User: What surface does this 79-residue minibinder cover on its target, a DUF4279 domain-containing protein from Actinomadura?

Target: MSSYYQIFLRAPEVGERLLSDIAGAAGVELSSSSTSGGGIDFAGGADTVKVQVELSHEFDDDYGIPFSQYPVVVTVIDLERSAAREEVLARDVFNKLAEAGIYSMLFVHDLSVLIDRADP

Starting binder: SEKEKIAEEIFEKVDEIMIAPQDKDKLEELKDLLEEYDSLGGGIDEKILDEMDDAIIELPFSPSFLLKLYLKVKRAYEQ

The predicted pose of the binder on its target:
């Protein structure tokens, strides 16, 4: 059964620093992916992983998780759909972003399980 | 069961769409699967189907919408 991992974050500034930190953490290059008005704002990939970034998501707060306080969402997708590998990849991205020391973040499984959180 | 098989097809279609999110035909196929799941007693909320219509019209669609939809089906399937 499919499952998805995401990192919801709040940055002091949404710009080059954030995008560079995400790209570095995931080991990908990000490029503008969607047209104005919606969808994925940036995306990138490597051999086995795709990363999608939305700078302002529309999830309501749910499951005791305050999604609305973390406007940026990073979705990490394993291209072979291995759930175990996807979790490892997503957690590595989460840990590397936490090392920057400036992001408030939630590591979430299936939009319902808060796995971890980090604050500056 | 037939209902469970359709749910599994829904999850596979969501995976396909997440990998290639600009594919309008796959969104329409997903809507057909949701209607079939509902016809078998899956309990698909009419609001979900309305949101699918909106997503198909407003391409490119948001991954966030797709995952909200997926979660609703998954919750129903696991009950």
């Amino acid at each position: 059964m499919s499952s998805y991992y995401q990192i919801f974050l709040r940055a002091p500034e949404v710009g080059e620093r954030l995008l560079s930190d995400i790209a570095g953490a995931a080991g990908v290059e990000l490029s503008s992916s969607s047209t104005s008005g919606g969808g994925i704002d940036f995306a990138g990939g490597a051999d086995t992983v795709k990363v999608q970034v939305e700078l302002s998501h529309e999830f309501d707060d749910d499951y005791g998780i305050p999604f609305s306080q973390y406007p940026v969402v990073v979705t990490v997708i394993d291209l072979e759909r291995s759930a175990a590998r996807e979790e490892v990849l997503a957690r590595d991205v989460f840990n590397k972003l936490a090392e920057a020391g400036i992001y408030s973040m939630l590591f979430v499984h299936d939009l319902s399980v808060l796995i971890d959180r980090a604050d500056p | 069961s037939e209902k469970e098989k359709i749910a599994e097809e829904i999850f596979e279609k969501v995976d396909e769409i997440m990998i290639a999110p600009q594919d309008k035909d796959k969104l329409e196929e997903l809507k057909d699967l949701l209607e079939e799941y509902d016809s078998l007693g899956g309990g698909i909320d009419e609001k979900i189907l309305d949101e699918m219509d909106d997503a198909i019209i407003e391409l490119p669609f948001s991954p966030s919408f797709l995952l909200k939809l997926y979660l609703k089906v998954k919750r129903a399937y696991e009950q």

Expert: Its first and fourth helices cover strands bearing target Gln52, Glu54 and Ile77, and loops bearing Tyr4, Phe59 and Leu111. All structures and binding effects here are computed, so they are plausible estimates rather than measurements.

User: True or false: the binder's p.Leu71Phe variant binds less tightly than the start.

Expert: False; it is predicted to bind more tightly and becomes the incumbent. Leucine touches only target Leu111, whereas phenylalanine also reaches Tyr4 and Asp110. The broader ring probably fills this space better, although some first-helix contacts disappear.

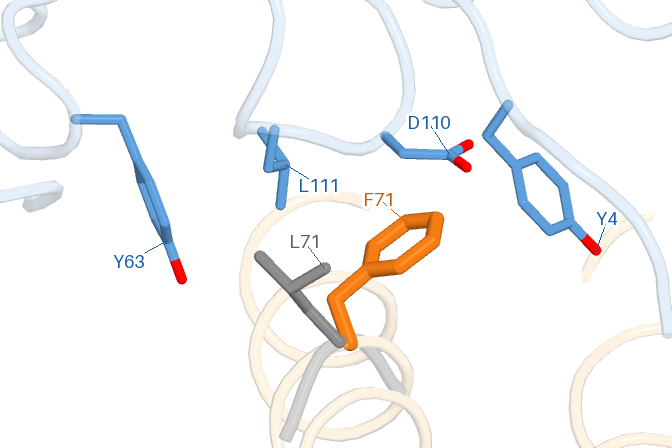
Change p.Leu71Phe, old side chain gray and new orange, with target Tyr4, Asp110 and Leu111 in blue. These views use one predicted model apiece and draw its polar contacts as dashes; the text counts only contacts that most of the models share.

User: Tell me whether p.Met18Asn + p.Pro63Tyr + p.Leu67Met leaves binding better or worse.

Expert: Far worse, by prediction. The original residues supply nonpolar contacts with target Tyr4, Ile40 and Ile77. The variant cannot be placed reliably, and no single change can be blamed.

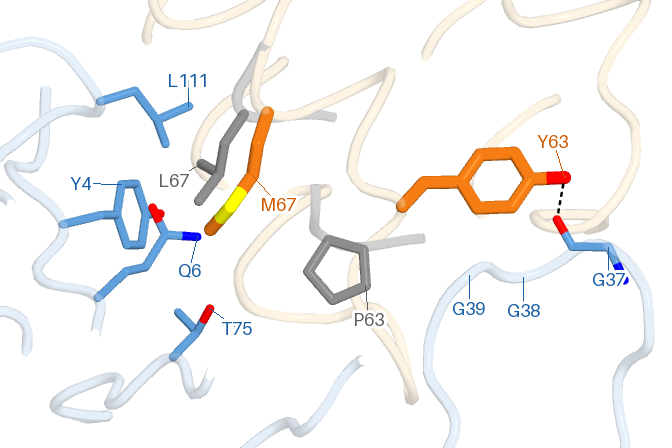
Changes p.Pro63Tyr + p.Leu67Met with target Tyr4, Gln6 and Thr75.

User: Could p.Leu67Tyr cost the binder some grip?

Expert: Yes, the modelled grip loosens. Tyrosine keeps leucine's contact with target Tyr4, adds Thr75 and hydrogen-bonds to Gln52. However, binder Met18, Pro63 and Ser64 each lose a contact, suggesting that the ring crowds its neighbours.

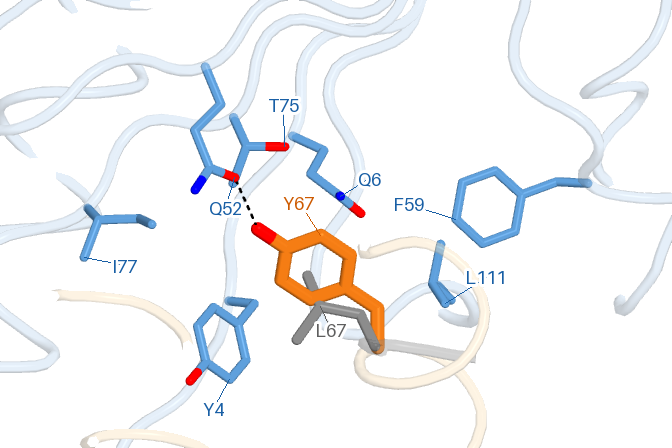
Change p.Leu67Tyr with target Tyr4, Gln52 and Thr75.

User: Would one anticipate weaker binding from p.Met18Phe?

Expert: Yes, weaker binding is predicted. Both side chains rest against target Tyr4 and Ile77, and the variant adds a backbone hydrogen bond to Lys50. The contacts do not explain the decline.

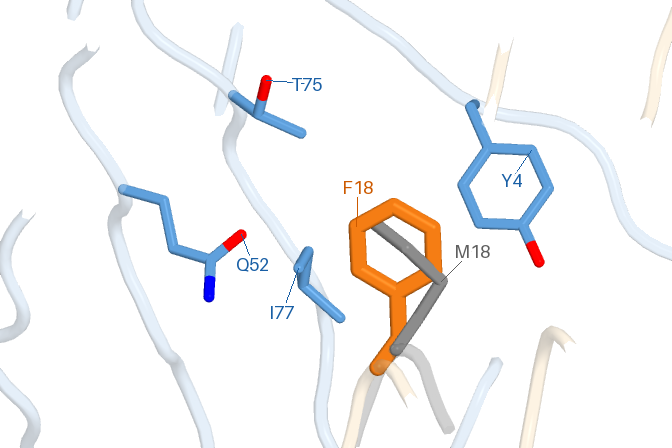
Change p.Met18Phe with target Tyr4 and Ile77.

User: True or false: p.Ser62Arg weakens binding.

Expert: False; computed binding is roughly equal, so the incumbent stays. Serine's hydrogen bond to target Glu54 gives way to contact with Gly39, so that bond seems replaceable.

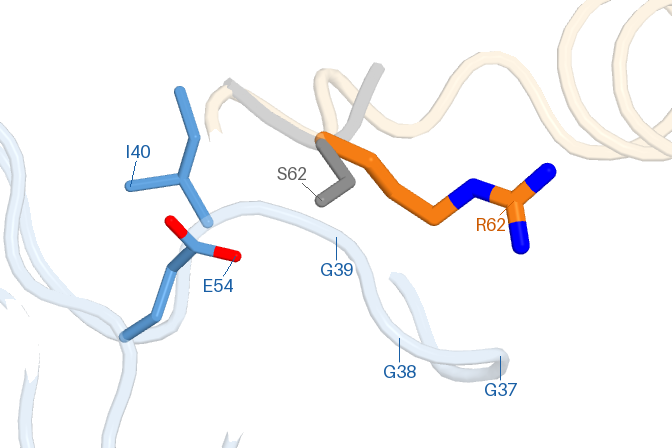
Change p.Ser62Arg with target Gly39 and Glu54.

User: Is binding better or worse with p.Pro63His?

Expert: Worse, in the prediction. Proline, at the start of the fourth helix, nestles against target Ile40, Gln52 and Glu54. Histidine only grazes Glu54 and the binder shifts, suggesting that the compact, rigid proline helps seat it.

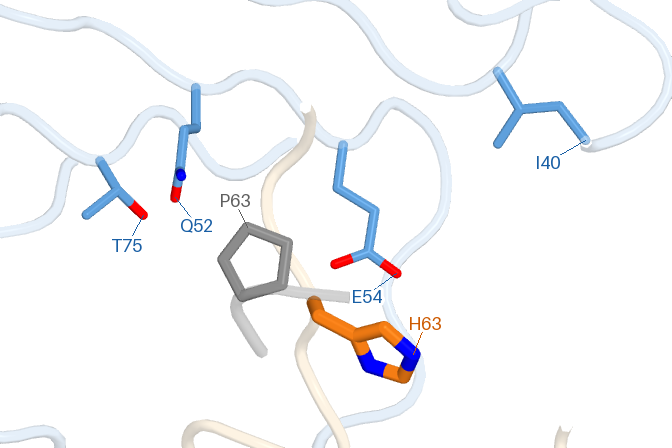
Change p.Pro63His with target Ile40, Gln52 and Glu54.

User: Could p.Lys74Met loosen the hold?

Expert: Yes, a looser hold is expected. Methionine preserves the contact with target Met1 but, being uncharged, loses the salt bridge to Asp110, which may account for the cost.

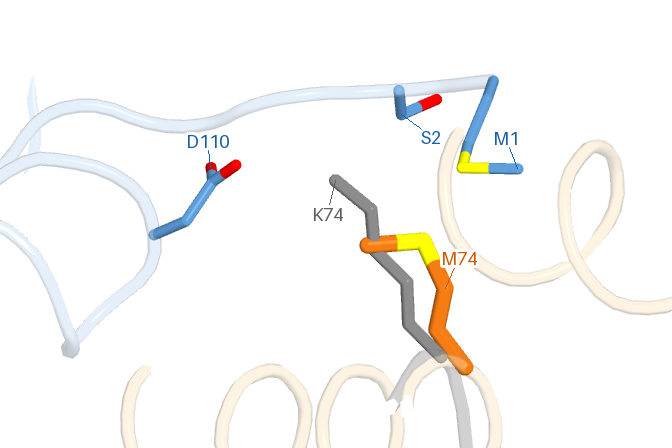
Change p.Lys74Met with target Met1 and Asp110.

User: Would one expect p.Phe11Leu to bind less well?

Expert: No, comparable binding is expected, and the incumbent stays. Either first-helix residue touches target Met1, so the aromatic ring appears unnecessary.

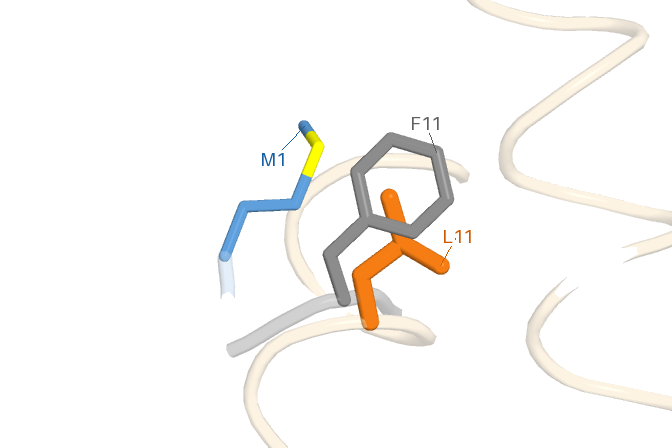
Change p.Phe11Leu with target Met1.

User: True or false: p.Met18Val binds less tightly than the incumbent.

Expert: True, as modelled. Valine still meets target Tyr4 and Ile77, so the contacts offer no clear cause. Perhaps flexible methionine fits there better than either a short branch or a rigid ring.

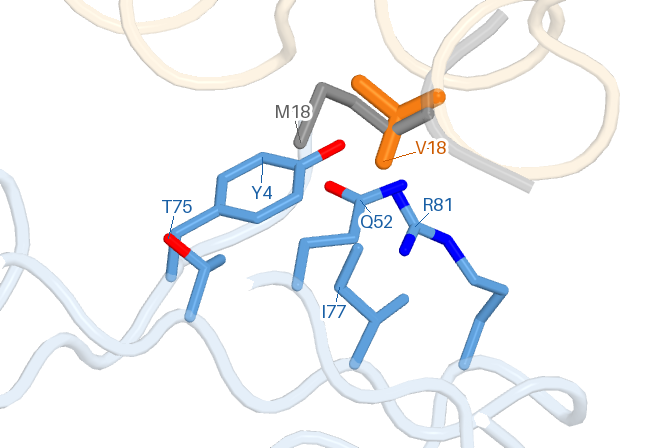
Change p.Met18Val with target Tyr4 and Ile77.

User: Tell me whether p.Leu59Pro makes binding better or worse.

Expert: Better, by prediction, and this becomes the incumbent. Leucine only brushes target Thr35, and proline has no lasting contact. Elsewhere, binder Met18 gains a backbone hydrogen bond to target Gln52, binder Pro21 meets target Ile40, and binder Lys47 pairs with target Glu58. Proline may help indirectly by stiffening its loop.

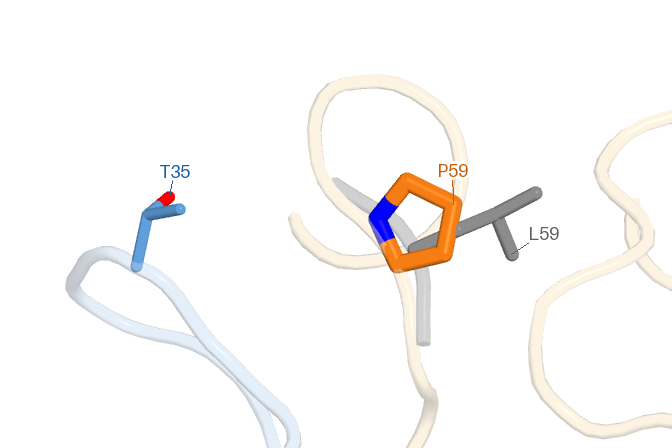
Change p.Leu59Pro with target Thr35.

User: Could p.Pro63Tyr + p.Lys68Leu + p.Lys74Val cost some grip?

Expert: Yes, the predicted grip weakens. Tyrosine hydrogen-bonds to target Lys50 but gives up Ile40 and Glu54; leucine adds target Leu111; valine forfeits the salt bridge to target Asp110. The losses echo earlier trials, but this one cannot separate their effects.

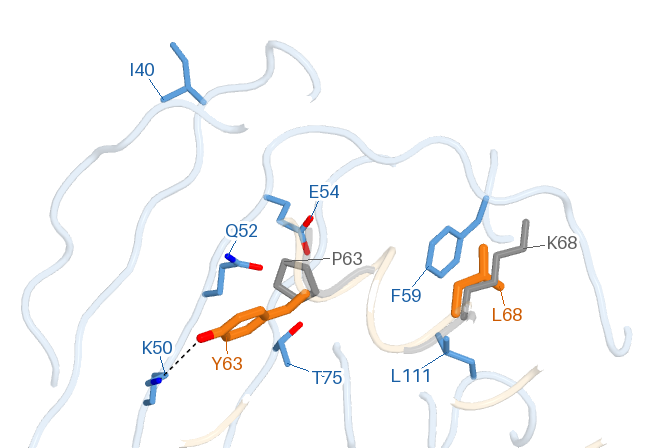
Changes p.Pro63Tyr + p.Lys68Leu with target Ile40, Lys50, Glu54 and Leu111.

User: Would one anticipate poorer binding from p.Ser64His + p.Arg75Ile + p.Glu78Asp?

Expert: Yes, far poorer binding is predicted, with no dependable placement. In the incumbent, serine hydrogen-bonds to target Glu54 and arginine to target Tyr63, while glutamate hardly reaches target Met1. Disrupting those bonds could matter, though the individual costs are unknown.

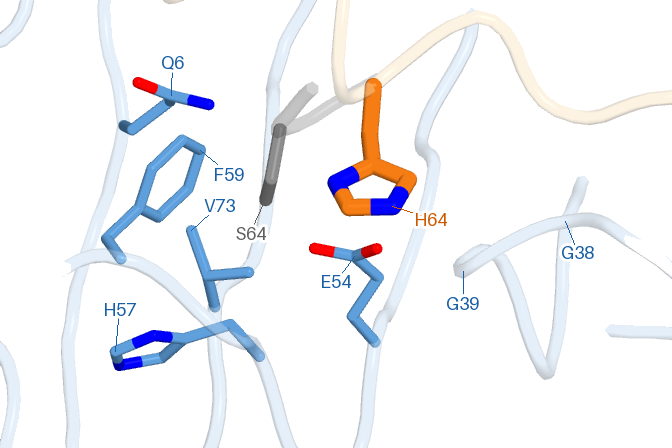
Change p.Ser64His with target Glu54, His57 and Phe59.

User: True or false: p.Ser64Leu alone weakens binding.

Expert: True, according to the prediction. Leucine keeps the backbone bond to target Glu54 and adds contacts with Phe8, His57 and Val73, but lacks serine's hydroxyl bond to Glu54. A small polar side chain apparently suits this spot better.

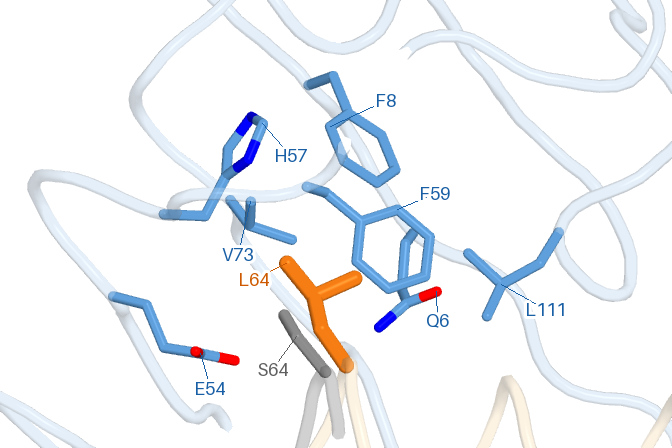
Change p.Ser64Leu with target Phe8, Glu54, His57 and Val73.

User: Does p.Lys68Gln leave binding better or worse?

Expert: Neither; modelled binding is about equal, and the incumbent stays. Both side chains lie against target Phe59, probably through their methylene groups, so the charge seems dispensable.

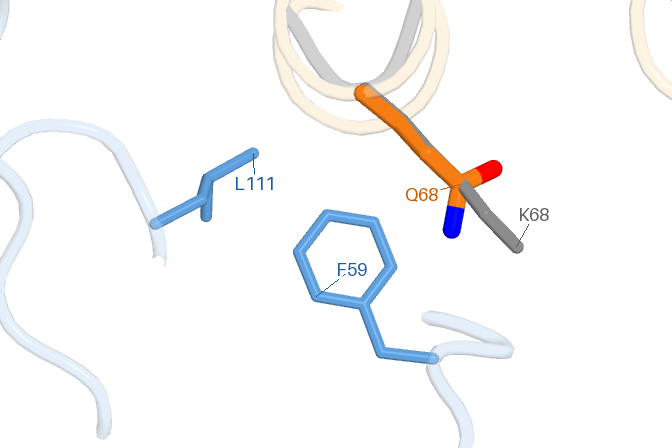
Change p.Lys68Gln with target Phe59.

User: Could p.Met18Arg + p.Ala20Ser + p.Leu67Pro loosen the grip?

Expert: Yes, the computed grip loosens greatly. Arginine retains target Tyr4 and Ile77 and pairs with Glu86, serine loses alanine's faint touch on target Lys50, and proline trades target Gln6 for Phe59 as the binder shifts. Charge on a nonpolar patch and proline within a helix are both plausible culprits.

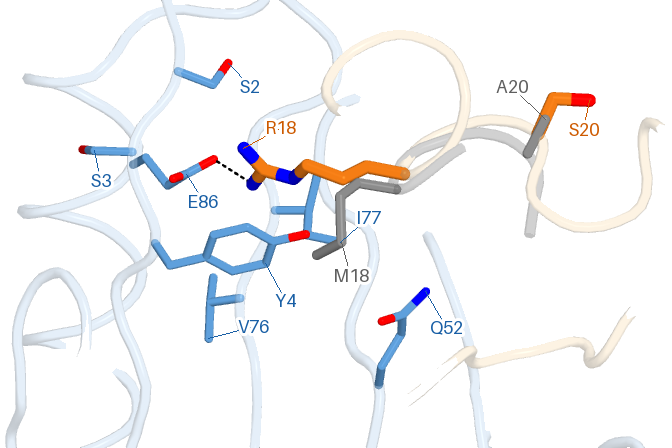
Changes p.Met18Arg + p.Ala20Ser with target Tyr4, Ile77 and Glu86.

User: Would one expect weaker binding from p.Met18Phe now that the binder carries Pro59?

Expert: Yes, far weaker binding is expected. Phenylalanine keeps target Tyr4 and Ile77, but the backbone bond moves from Gln52 to Lys50. Binder Pro21 and Pro60 both lose target Ile40, and Pro60 loses its bond to target Gly39. The ring may disturb how these loops sit.

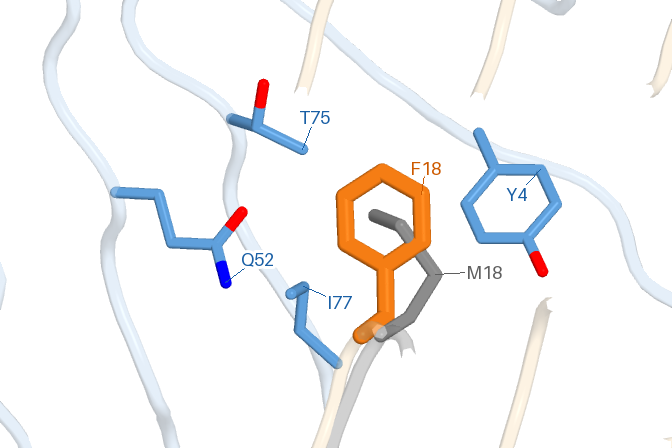
Change p.Met18Phe with target Tyr4, Gln52 and Ile77.

User: True or false: p.Phe11Leu + p.Asp15Glu + p.Phe61Ile binds less tightly than the incumbent.

Expert: False; tighter binding is predicted, and all three are kept. Glutamate retains aspartate's hydrogen bond to target Ser2, drops the one to Tyr4 and gains a salt bridge to Arg81. Leucine lets go of target Met1, and isoleucine, like phenylalanine, only skims target Gly39 and Ile40. Glutamate's longer reach may help, but its effect is not isolated. The gain comes despite binder Lys47 and Lys74 losing their salt bridges.

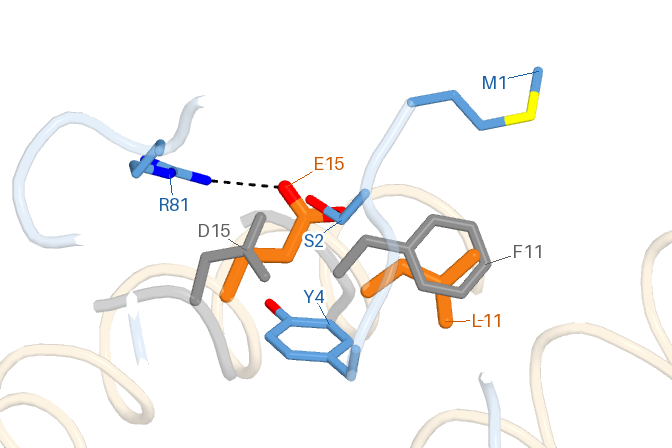
Changes p.Phe11Leu + p.Asp15Glu with target Met1, Ser2, Tyr4 and Arg81.

User: Which design comes out best?

Expert: The one carrying p.Phe11Leu + p.Asp15Glu + p.Leu59Pro + p.Phe61Ile + p.Leu71Phe. It is predicted to bind far better than the start, with a confidently modelled interface.

Final binder: SEKEKIAEEILEKVEEIMIAPQDKDKLEELKDLLEEYDSLGGGIDEKILDEMDDAIIEPPISPSFLLKLYFKVKRAYEQ

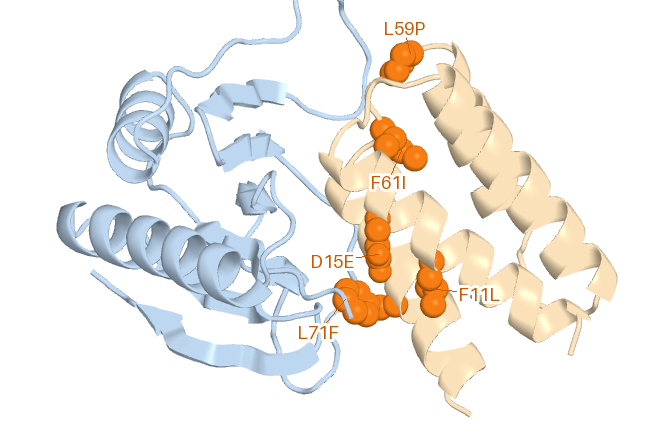
The final complex, target pale blue and binder pale orange, with side chains that differ from the start as orange spheres.

User: What does this target want from a binder?

Expert: The predictions favor nonpolar side chains around target Tyr4: the binder's flexible Met18, medium-sized Leu67 and aromatic Phe71, which also reaches target Leu111. They favor compact binder Pro63 and hydrogen-bonding Ser64 against target Glu54, with Pro59 in the preceding binder loop. In the best design, binder Glu15 pairs with target Arg81 and binder Arg75 hydrogen-bonds to target Tyr63, though neither is tested alone.

Binder positions 11, 62 and 68 tolerate the replacements tried. The predictions disfavor phenylalanine or valine at 18, histidine at 63, leucine at 64, tyrosine at 67 and methionine in place of Lys74. Extra contacts are no guarantee: at 64 and 67, bulkier residues touch more of the target yet weaken predicted binding.